User: The target is the archaeal 50S ribosomal protein L30e, a component of the large ribosomal subunit.

Its sequence: MVDISRALRTAAKTGSVQFGYKETSDAVSDEEAEAVILARNMPDKHREGVLEAADEHRVPIVEFPGTNVELGPALGEPFSVSAAAILDPGESDILEAAKRSA

The starting minibinder: QEEEELEEELDEEARRNWEQEQENFLEYAERRGGRISERTIDRFVRLARQNDIPEELIRLFMRELYEYMERLRRERALQ

Co-folded model of the target and the binder:
């Protein structure tokens, strides 16, 4: 079983992650994102756009089981994060989690 | 004044969220003794822009943040 929070922290430390719904959508549309992470309470308006981009470009979505105030710290940041794109998983197994959630 | 006018451009929920994010970041600065990396600050600013916070409000907070960080670093040096 993949520990999502630990996998996200490892991806942020050893790989490359972009934060925010606009940067996430852009990374997906530019085909740079390997996975998208969404907080449970992401606003519907922003969520819909990211979901559409991910579906079009066949990028898996990971539903983080917490809110934006929990996702930020899971990524090692002191602020709230509603959406993130995994550009490089580094040493993490976050992409395995993305396949199981799909 | 200008800050109050800009805050009136945000709906009430967005204003409260922005105030909470500012408070949380200042608390983080305190825990770090005023030593926050430029990378972390840049990411905070970029997220604020994505959340449609007006640039002037972001600039006002950055001024407050850097002044607070300087004070914290000075206080730590006296210990």

Where does the binder sit?

Advisor: Its second and third helices lie across a site that runs from the target's strand residue Phe19, through Gly20, into a helix beginning with Tyr21, Lys22 and Glu23. The site also takes in a loop carrying Pro78, Phe79 and Ser80. Every structure here, and every gain, loss or lack of change, is computed rather than measured.

User: What does p.Arg43Asn do in the binder's third helix?

Advisor: It is predicted to be neutral. Arg43 rests against the target's Phe19 and Phe79 and forms a salt bridge with its Glu77. Asparagine keeps the aromatic contacts and hydrogen-bonds to Glu77 instead, apparently an even trade. The starting design stays.

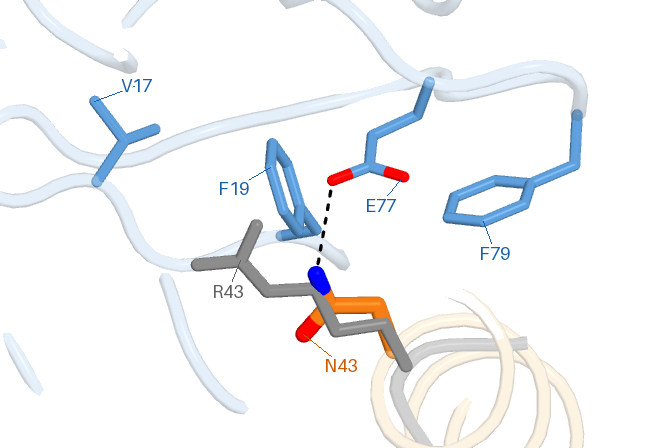
The binder's p.Arg43Asn near target Phe19, Glu77 and Phe79, with the old side chain gray, the new one orange and target residues blue. These views use one predicted model apiece and draw its polar contacts as dashes; the discussion ignores those that don't recur across predictions.

User: And p.Gln50Phe, further along that helix?

Advisor: The predicted effect is strongly negative. The binder's Gln50 nestles against the target's Gly20 to Glu23, hydrogen-bonding to the backbone from Phe19 to Glu23 and to the Glu23 side chain. A phenyl ring cannot make those bonds, and the variant has no reliable modelled placement.

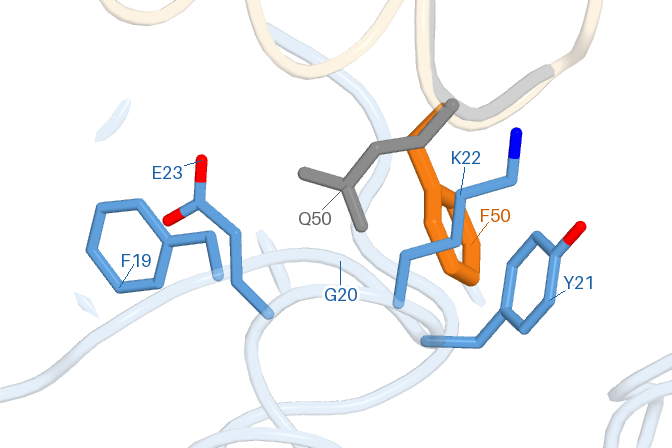
The binder's p.Gln50Phe, laid onto the earlier pose, beside target Phe19 to Glu23.

User: How does p.Glu21Met fare in the second helix?

Advisor: It ranks far lower. The binder's Glu21 hydrogen-bonds to the target's Ser80, and with methionine the prediction settles on no convincing complex. Methionine has similar reach but no carboxylate, which suggests the polar tip matters.

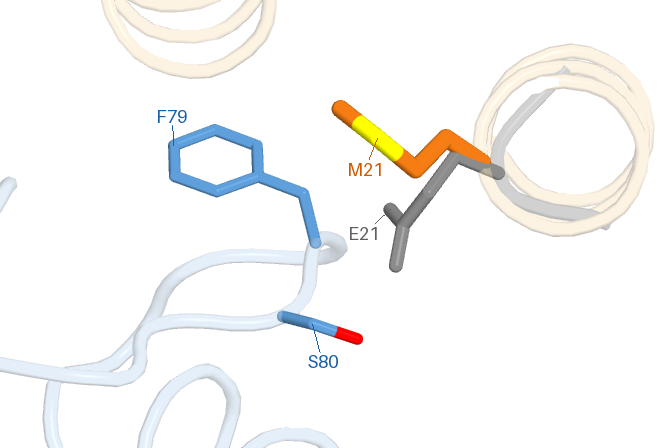
The binder's p.Glu21Met, laid onto the earlier pose, near target Phe79 and Ser80.

User: What about p.Gln50Ile?

Advisor: This is predicted to be severely damaging. Isoleucine is branched and nonpolar, with nothing to replace glutamine's hydrogen bonds at the start of the target helix. How this variant would dock is unclear.

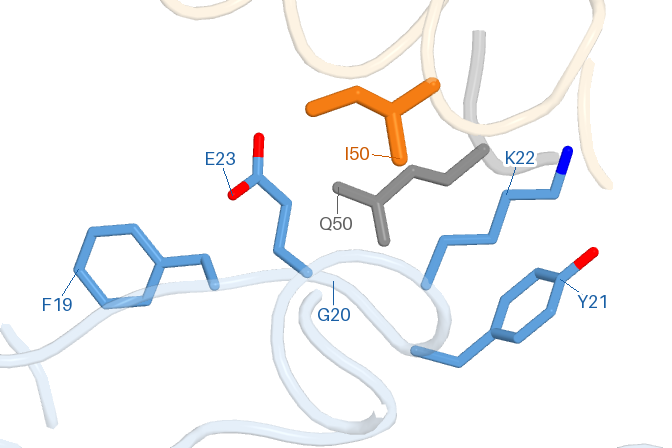
The binder's p.Gln50Ile beside target Phe19 to Glu23.

User: And p.Gln50Trp?

Advisor: It is expected to hurt badly, and no dependable pose emerges. Tryptophan can donate a hydrogen bond, but its bulky ring probably cannot reproduce the way glutamine's slim amide both donates and accepts against the target backbone.

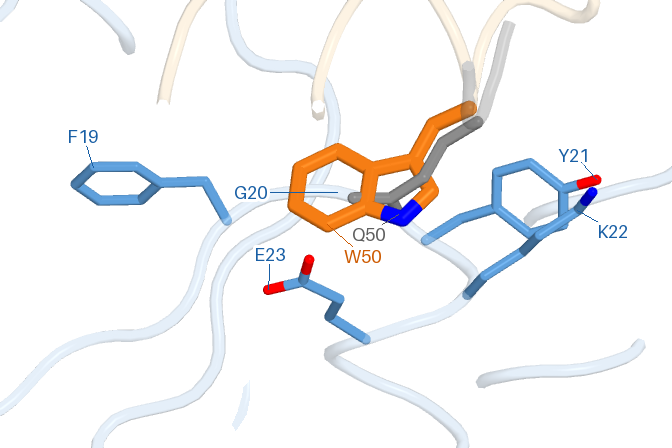
The binder's p.Gln50Trp, laid onto the earlier pose, beside target Phe19 to Glu23.

User: What happens with p.Phe25Val/p.Gln50Leu?

Advisor: The pair ranks much lower, without a trustworthy pose. Valine shrinks the second-helix side chain that lies against the target's Pro78, while leucine removes the amide at binder position 50. Earlier steps suggest the latter could suffice, so the valine's own effect is unknown.

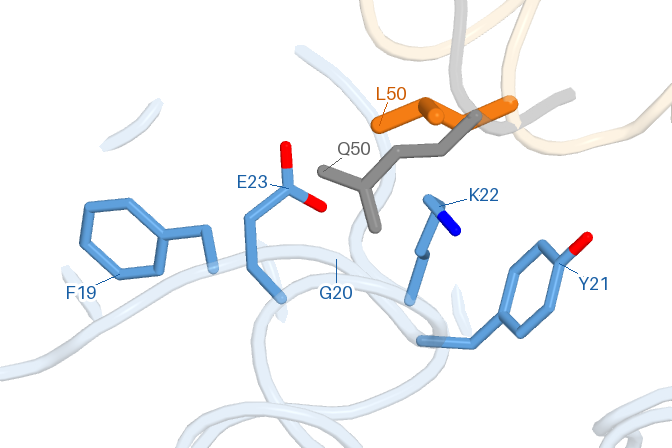
The binder's p.Gln50Leu beside target Phe19 to Glu23.

User: And p.Arg49Tyr/p.Gln50Asn?

Advisor: Together they are predicted to be highly deleterious, leaving the placement uncertain. The binder's Arg49 only grazes the target's Lys22. Asparagine keeps Gln50's amide but is one carbon shorter, so it may not reach the same partners, though the tyrosine could also contribute. The starting design is still the best design so far.

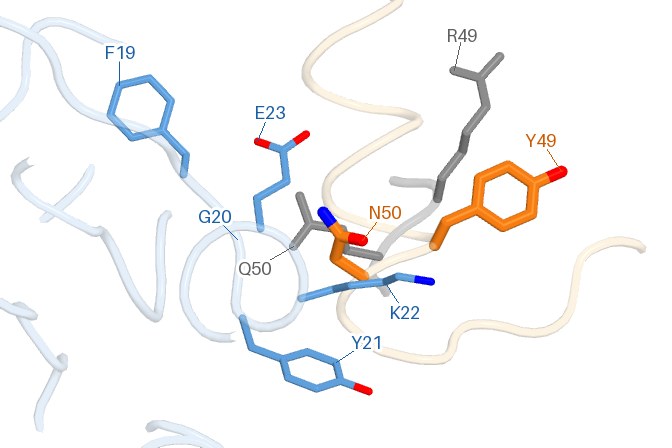
The binder's p.Arg49Tyr/p.Gln50Asn near target Phe19 to Glu23.

User: What does p.Glu30Arg/p.Leu47Met do?

Advisor: The predicted effect is positive, making this the best design so far. Binder position 30, in the second helix, has no lasting target contact with either residue. In the third helix, Leu47 touches the target's Phe19 and Phe79, and the more flexible methionine also reaches Gly20 and Ser80.

The binder shifts. Its Asn17 and Asn51 gain hydrogen bonds to target Asn68 and Ser82 respectively, and its Glu21 meets target Val69. Meanwhile, its Arg43 loses target Phe19 and the Glu77 salt bridge, and its Gln50 loses the bond to the Phe19 backbone. A better methionine fit is plausible, but neither mutation is tested alone.

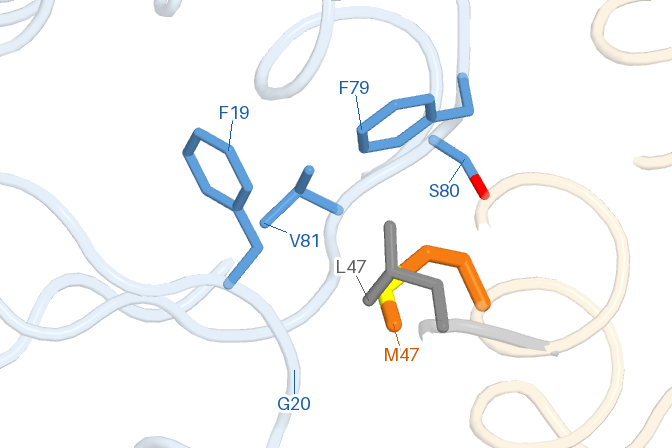
The binder's p.Leu47Met among target Phe19, Gly20, Phe79, Ser80 and Val81.

User: Building on that, what about p.Ala48Asn?

Advisor: It is predicted to be advantageous and is carried forward. Ala48, in the binder's third helix, has no regular target contact, and asparagine merely brushes the target's Ser80. Elsewhere, binder Glu21 and Thr40 gain contact with target Phe79, and Glu21 bonds to the Ser80 backbone. The benefit may therefore be indirect, through better seating on this loop.

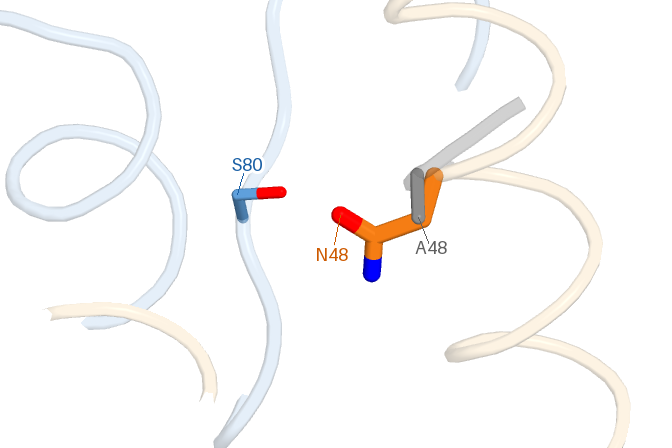
The binder's p.Ala48Asn near target Ser80.

User: How does p.Arg43Asn fare in this background?

Advisor: Here it is expected to help, and it joins the best design so far. Old and new side chains both touch the target's Phe79, while the binder's Arg46 gains a hydrogen bond to the target's Phe19 backbone. Arg43 has already lost its salt bridge, so shortening it probably sacrifices little. A mutation that is neutral in one pose can be useful in another.

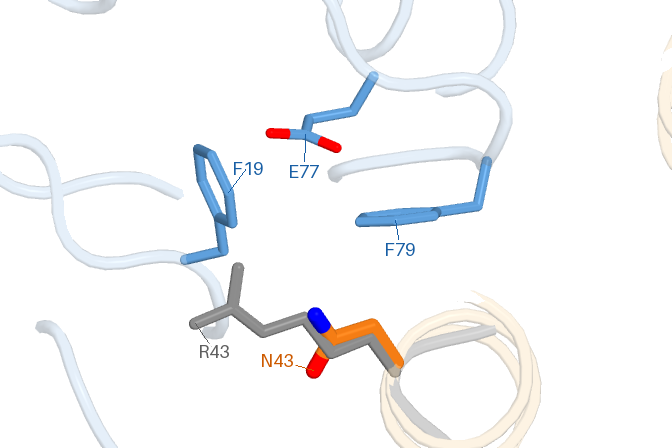
The binder's p.Arg43Asn near target Phe19, Glu77 and Phe79.

User: What about p.Asp52Thr, in the loop after the third helix?

Advisor: It ranks far below the best design so far. In that design, the binder's Asp52 hydrogen-bonds to the target's His46. Threonine lacks the carboxylate and may be unable to hold that bond or the loop's shape. No credible bound arrangement is found.

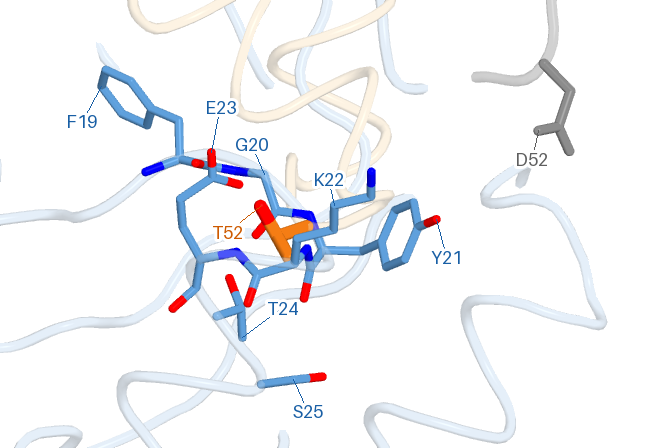
The binder's p.Asp52Thr, laid onto the earlier pose, with target Phe19 to Ser25.

User: And p.Asn24Gln/p.Arg46Ala?

Advisor: A large negative effect is predicted. Binder Asn24, in the second helix, skims the target's Val69, and glutamine skims Val69 and Ser80. Alanine gives up Arg46's bond to the target's Phe19 backbone and its salt bridge with target Glu23.

The pose moves. Binder Arg39 and Asn43 engage target Glu77, and binder Gln50 regains the Phe19 backbone, but binder Asn17 loses its bonds to target Asn41 and Asn68, and binder Glu21 leaves target Phe79. Losing the arginine is the likelier cause, though this step cannot separate the two.

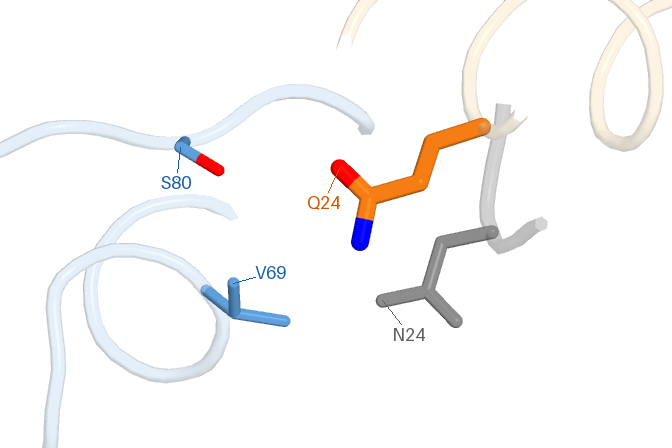
The binder's p.Asn24Gln near target Val69 and Ser80.

User: What does p.Phe44Ala/p.Gln50Glu do?

Advisor: It is predicted to be damaging. At binder position 44, alanine still touches the target's Phe79, as phenylalanine does. Glutamate keeps Gln50's contact with target Gly20 and Tyr21, including the Tyr21 backbone bond, but loses the bonds to the Lys22 backbone and Glu23. The binder's Asn17 bonds also go, as does the bond from its Asn51 to target Ser80.

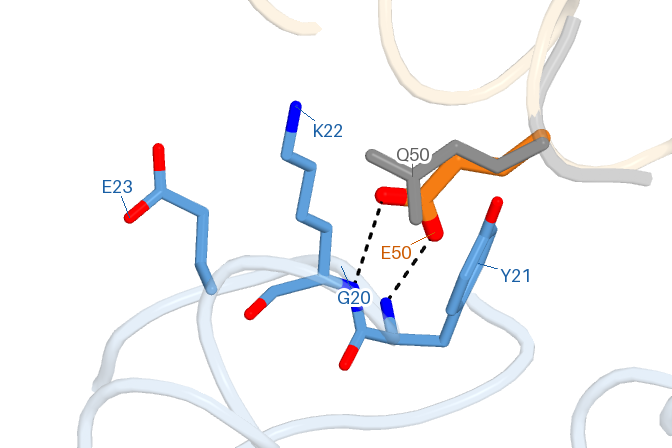
The binder's p.Gln50Glu beside target Gly20 to Glu23.

User: And p.Gln50Glu alone?

Advisor: That also ranks lower, so it needs no help from p.Phe44Ala to do so. The same bonds to target Lys22 and Glu23 disappear, and the new carboxylate sits near Glu23's negative charge. Binder residue 50 gains a backbone bond to target His46, while binder Asp52 loses its own bond there. Glutamate matches glutamine's shape, so the likely problem is exchanging a hydrogen-bond donor for a repelling charge.

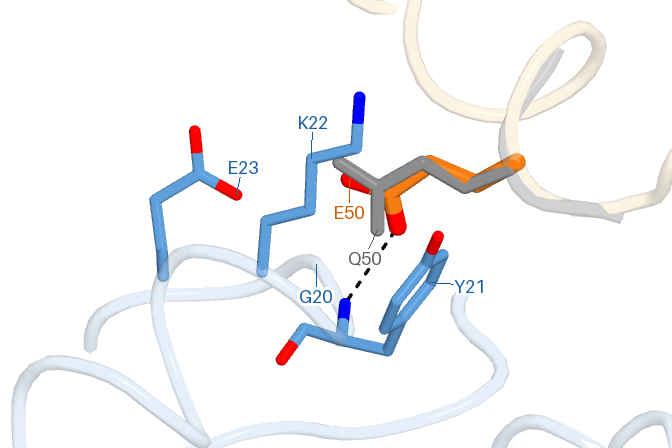
The binder's p.Gln50Glu as a single mutation, beside target Gly20 to Glu23.

User: What about p.Gln20Arg in the second helix?

Advisor: It is expected to hurt. Arginine makes fuller contact with the target's Val69 than the binder's Gln20 does. However, binder Asn17 loses its bonds to target Asn41 and Asn68, and binder Glu21 leaves target Phe79. The extra local contact seems to come at its neighbours' expense.

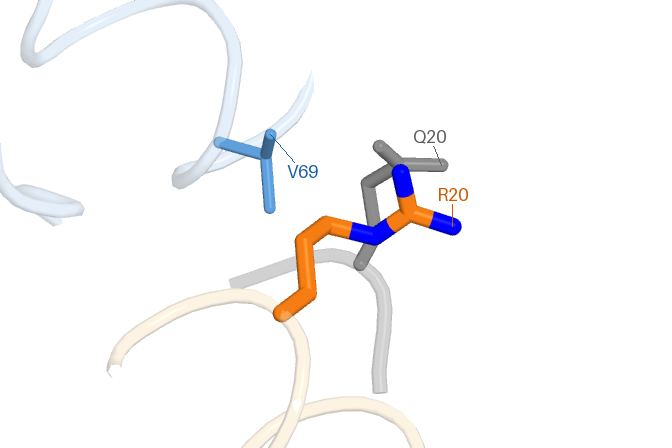
The binder's p.Gln20Arg near target Val69.

User: How does p.Arg46Leu/p.Met47Thr rank?

Advisor: Far lower. Leucine touches the target's Glu23 but offers neither Arg46's salt bridge nor its bond to the Phe19 backbone. Threonine keeps target Phe79 and bonds to the Ser80 backbone, but gives up Met47's contact with Phe19 and Gly20. The binder's Asn17 bonds vanish too. Both mutations loosen the modelled hold around target Phe19, and either could drive the drop.

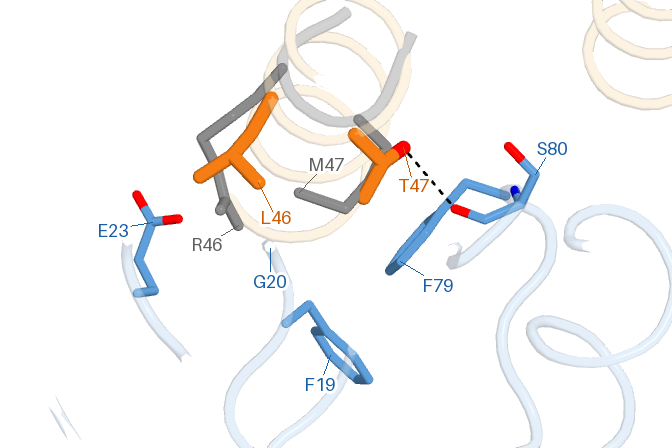
The binder's p.Arg46Leu/p.Met47Thr near target Phe19, Gly20, Glu23, Phe79 and Ser80.

User: And p.Asp52Gln?

Advisor: It is predicted to be strongly deleterious. Glutamine leans against the target's Pro43 and His46 without aspartate's hydrogen bond to His46. Binder Asn17 also loses target Asn41, binder Glu21 loses Phe79, and binder Gln50 loses the Lys22 backbone. Together with the threonine result, this suggests a short carboxylate suits the loop.

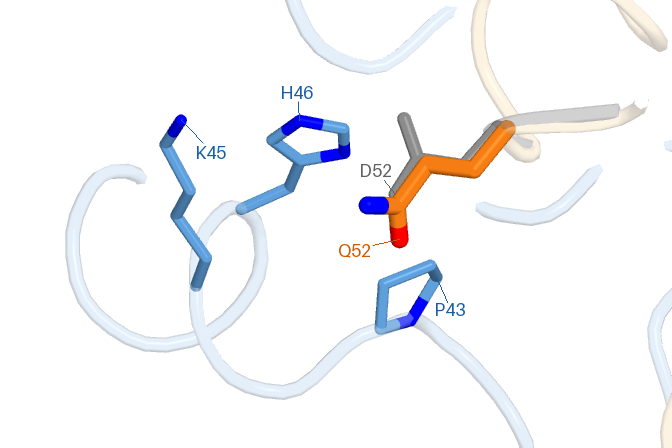
The binder's p.Asp52Gln near target Pro43, Lys45 and His46.

User: What does p.Arg46Tyr do?

Advisor: The predicted effect is negative. Tyrosine touches and hydrogen-bonds to the target's Glu23, but lacks arginine's charge and its bond to the Phe19 backbone. Binder Gln50 gains a backbone bond to target His46 but loses Lys22, while binder Glu21 and Asn51 lose target Phe79 and Ser80 respectively. A neutral donor seems an incomplete substitute.

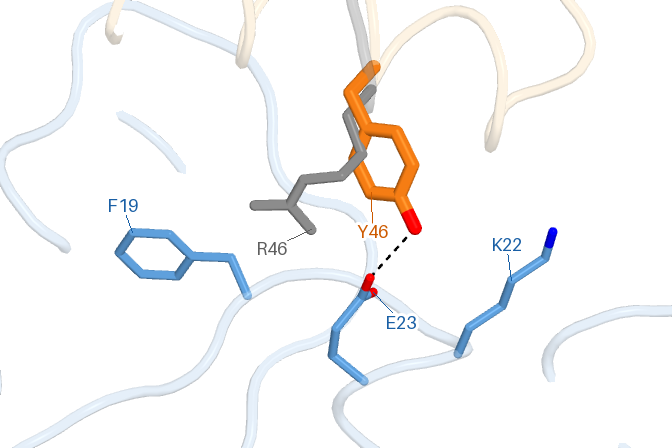
The binder's p.Arg46Tyr near target Phe19, Lys22 and Glu23.

User: Which design comes out best overall?

Advisor: The one carrying p.Glu30Arg/p.Arg43Asn/p.Leu47Met/p.Ala48Asn. It ranks far above the start, and its interface is predicted with confidence.

Its sequence: QEEEELEEELDEEARRNWEQEQENFLEYARRRGGRISERTIDNFVRMNRQNDIPEELIRLFMRELYEYMERLRRERALQ

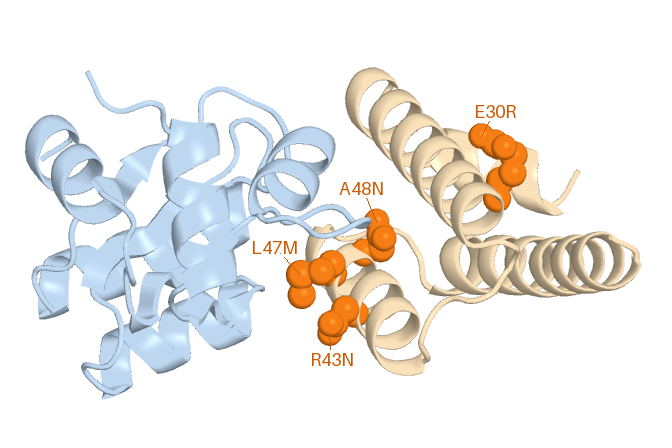
The final complex, with the target pale blue, the binder pale orange and side chains that differ from the start as orange spheres.

User: What does this target want from a binder?

Advisor: The predictions favor precise polar partners around a hydrophobic centre. On the binder, they favor glutamine at 50 for the start of the target's Tyr21 helix, arginine at 46 for the Phe19 backbone and Glu23, glutamate at 21 for Ser80, and aspartate at 52 for His46. Binder Asn17 and Asn51 add hydrogen bonds, though neither is varied directly.

At the centre, the best design spans target Phe19, Gly20 and Phe79 with a flexible methionine at 47, which arrives together with Arg30. Binder Phe25, Tyr28, Thr40 and Phe44 cover the target's Pro78 and Phe79. In this pose, asparagine is preferred at binder positions 43 and 48.

The predictions argue against hydrophobic or acidic residues at binder position 50, methionine at 21, and giving up the charge at 46 or 52. They also disfavor arginine at 20, where a closer local contact comes with the loss of hydrogen bonds nearby.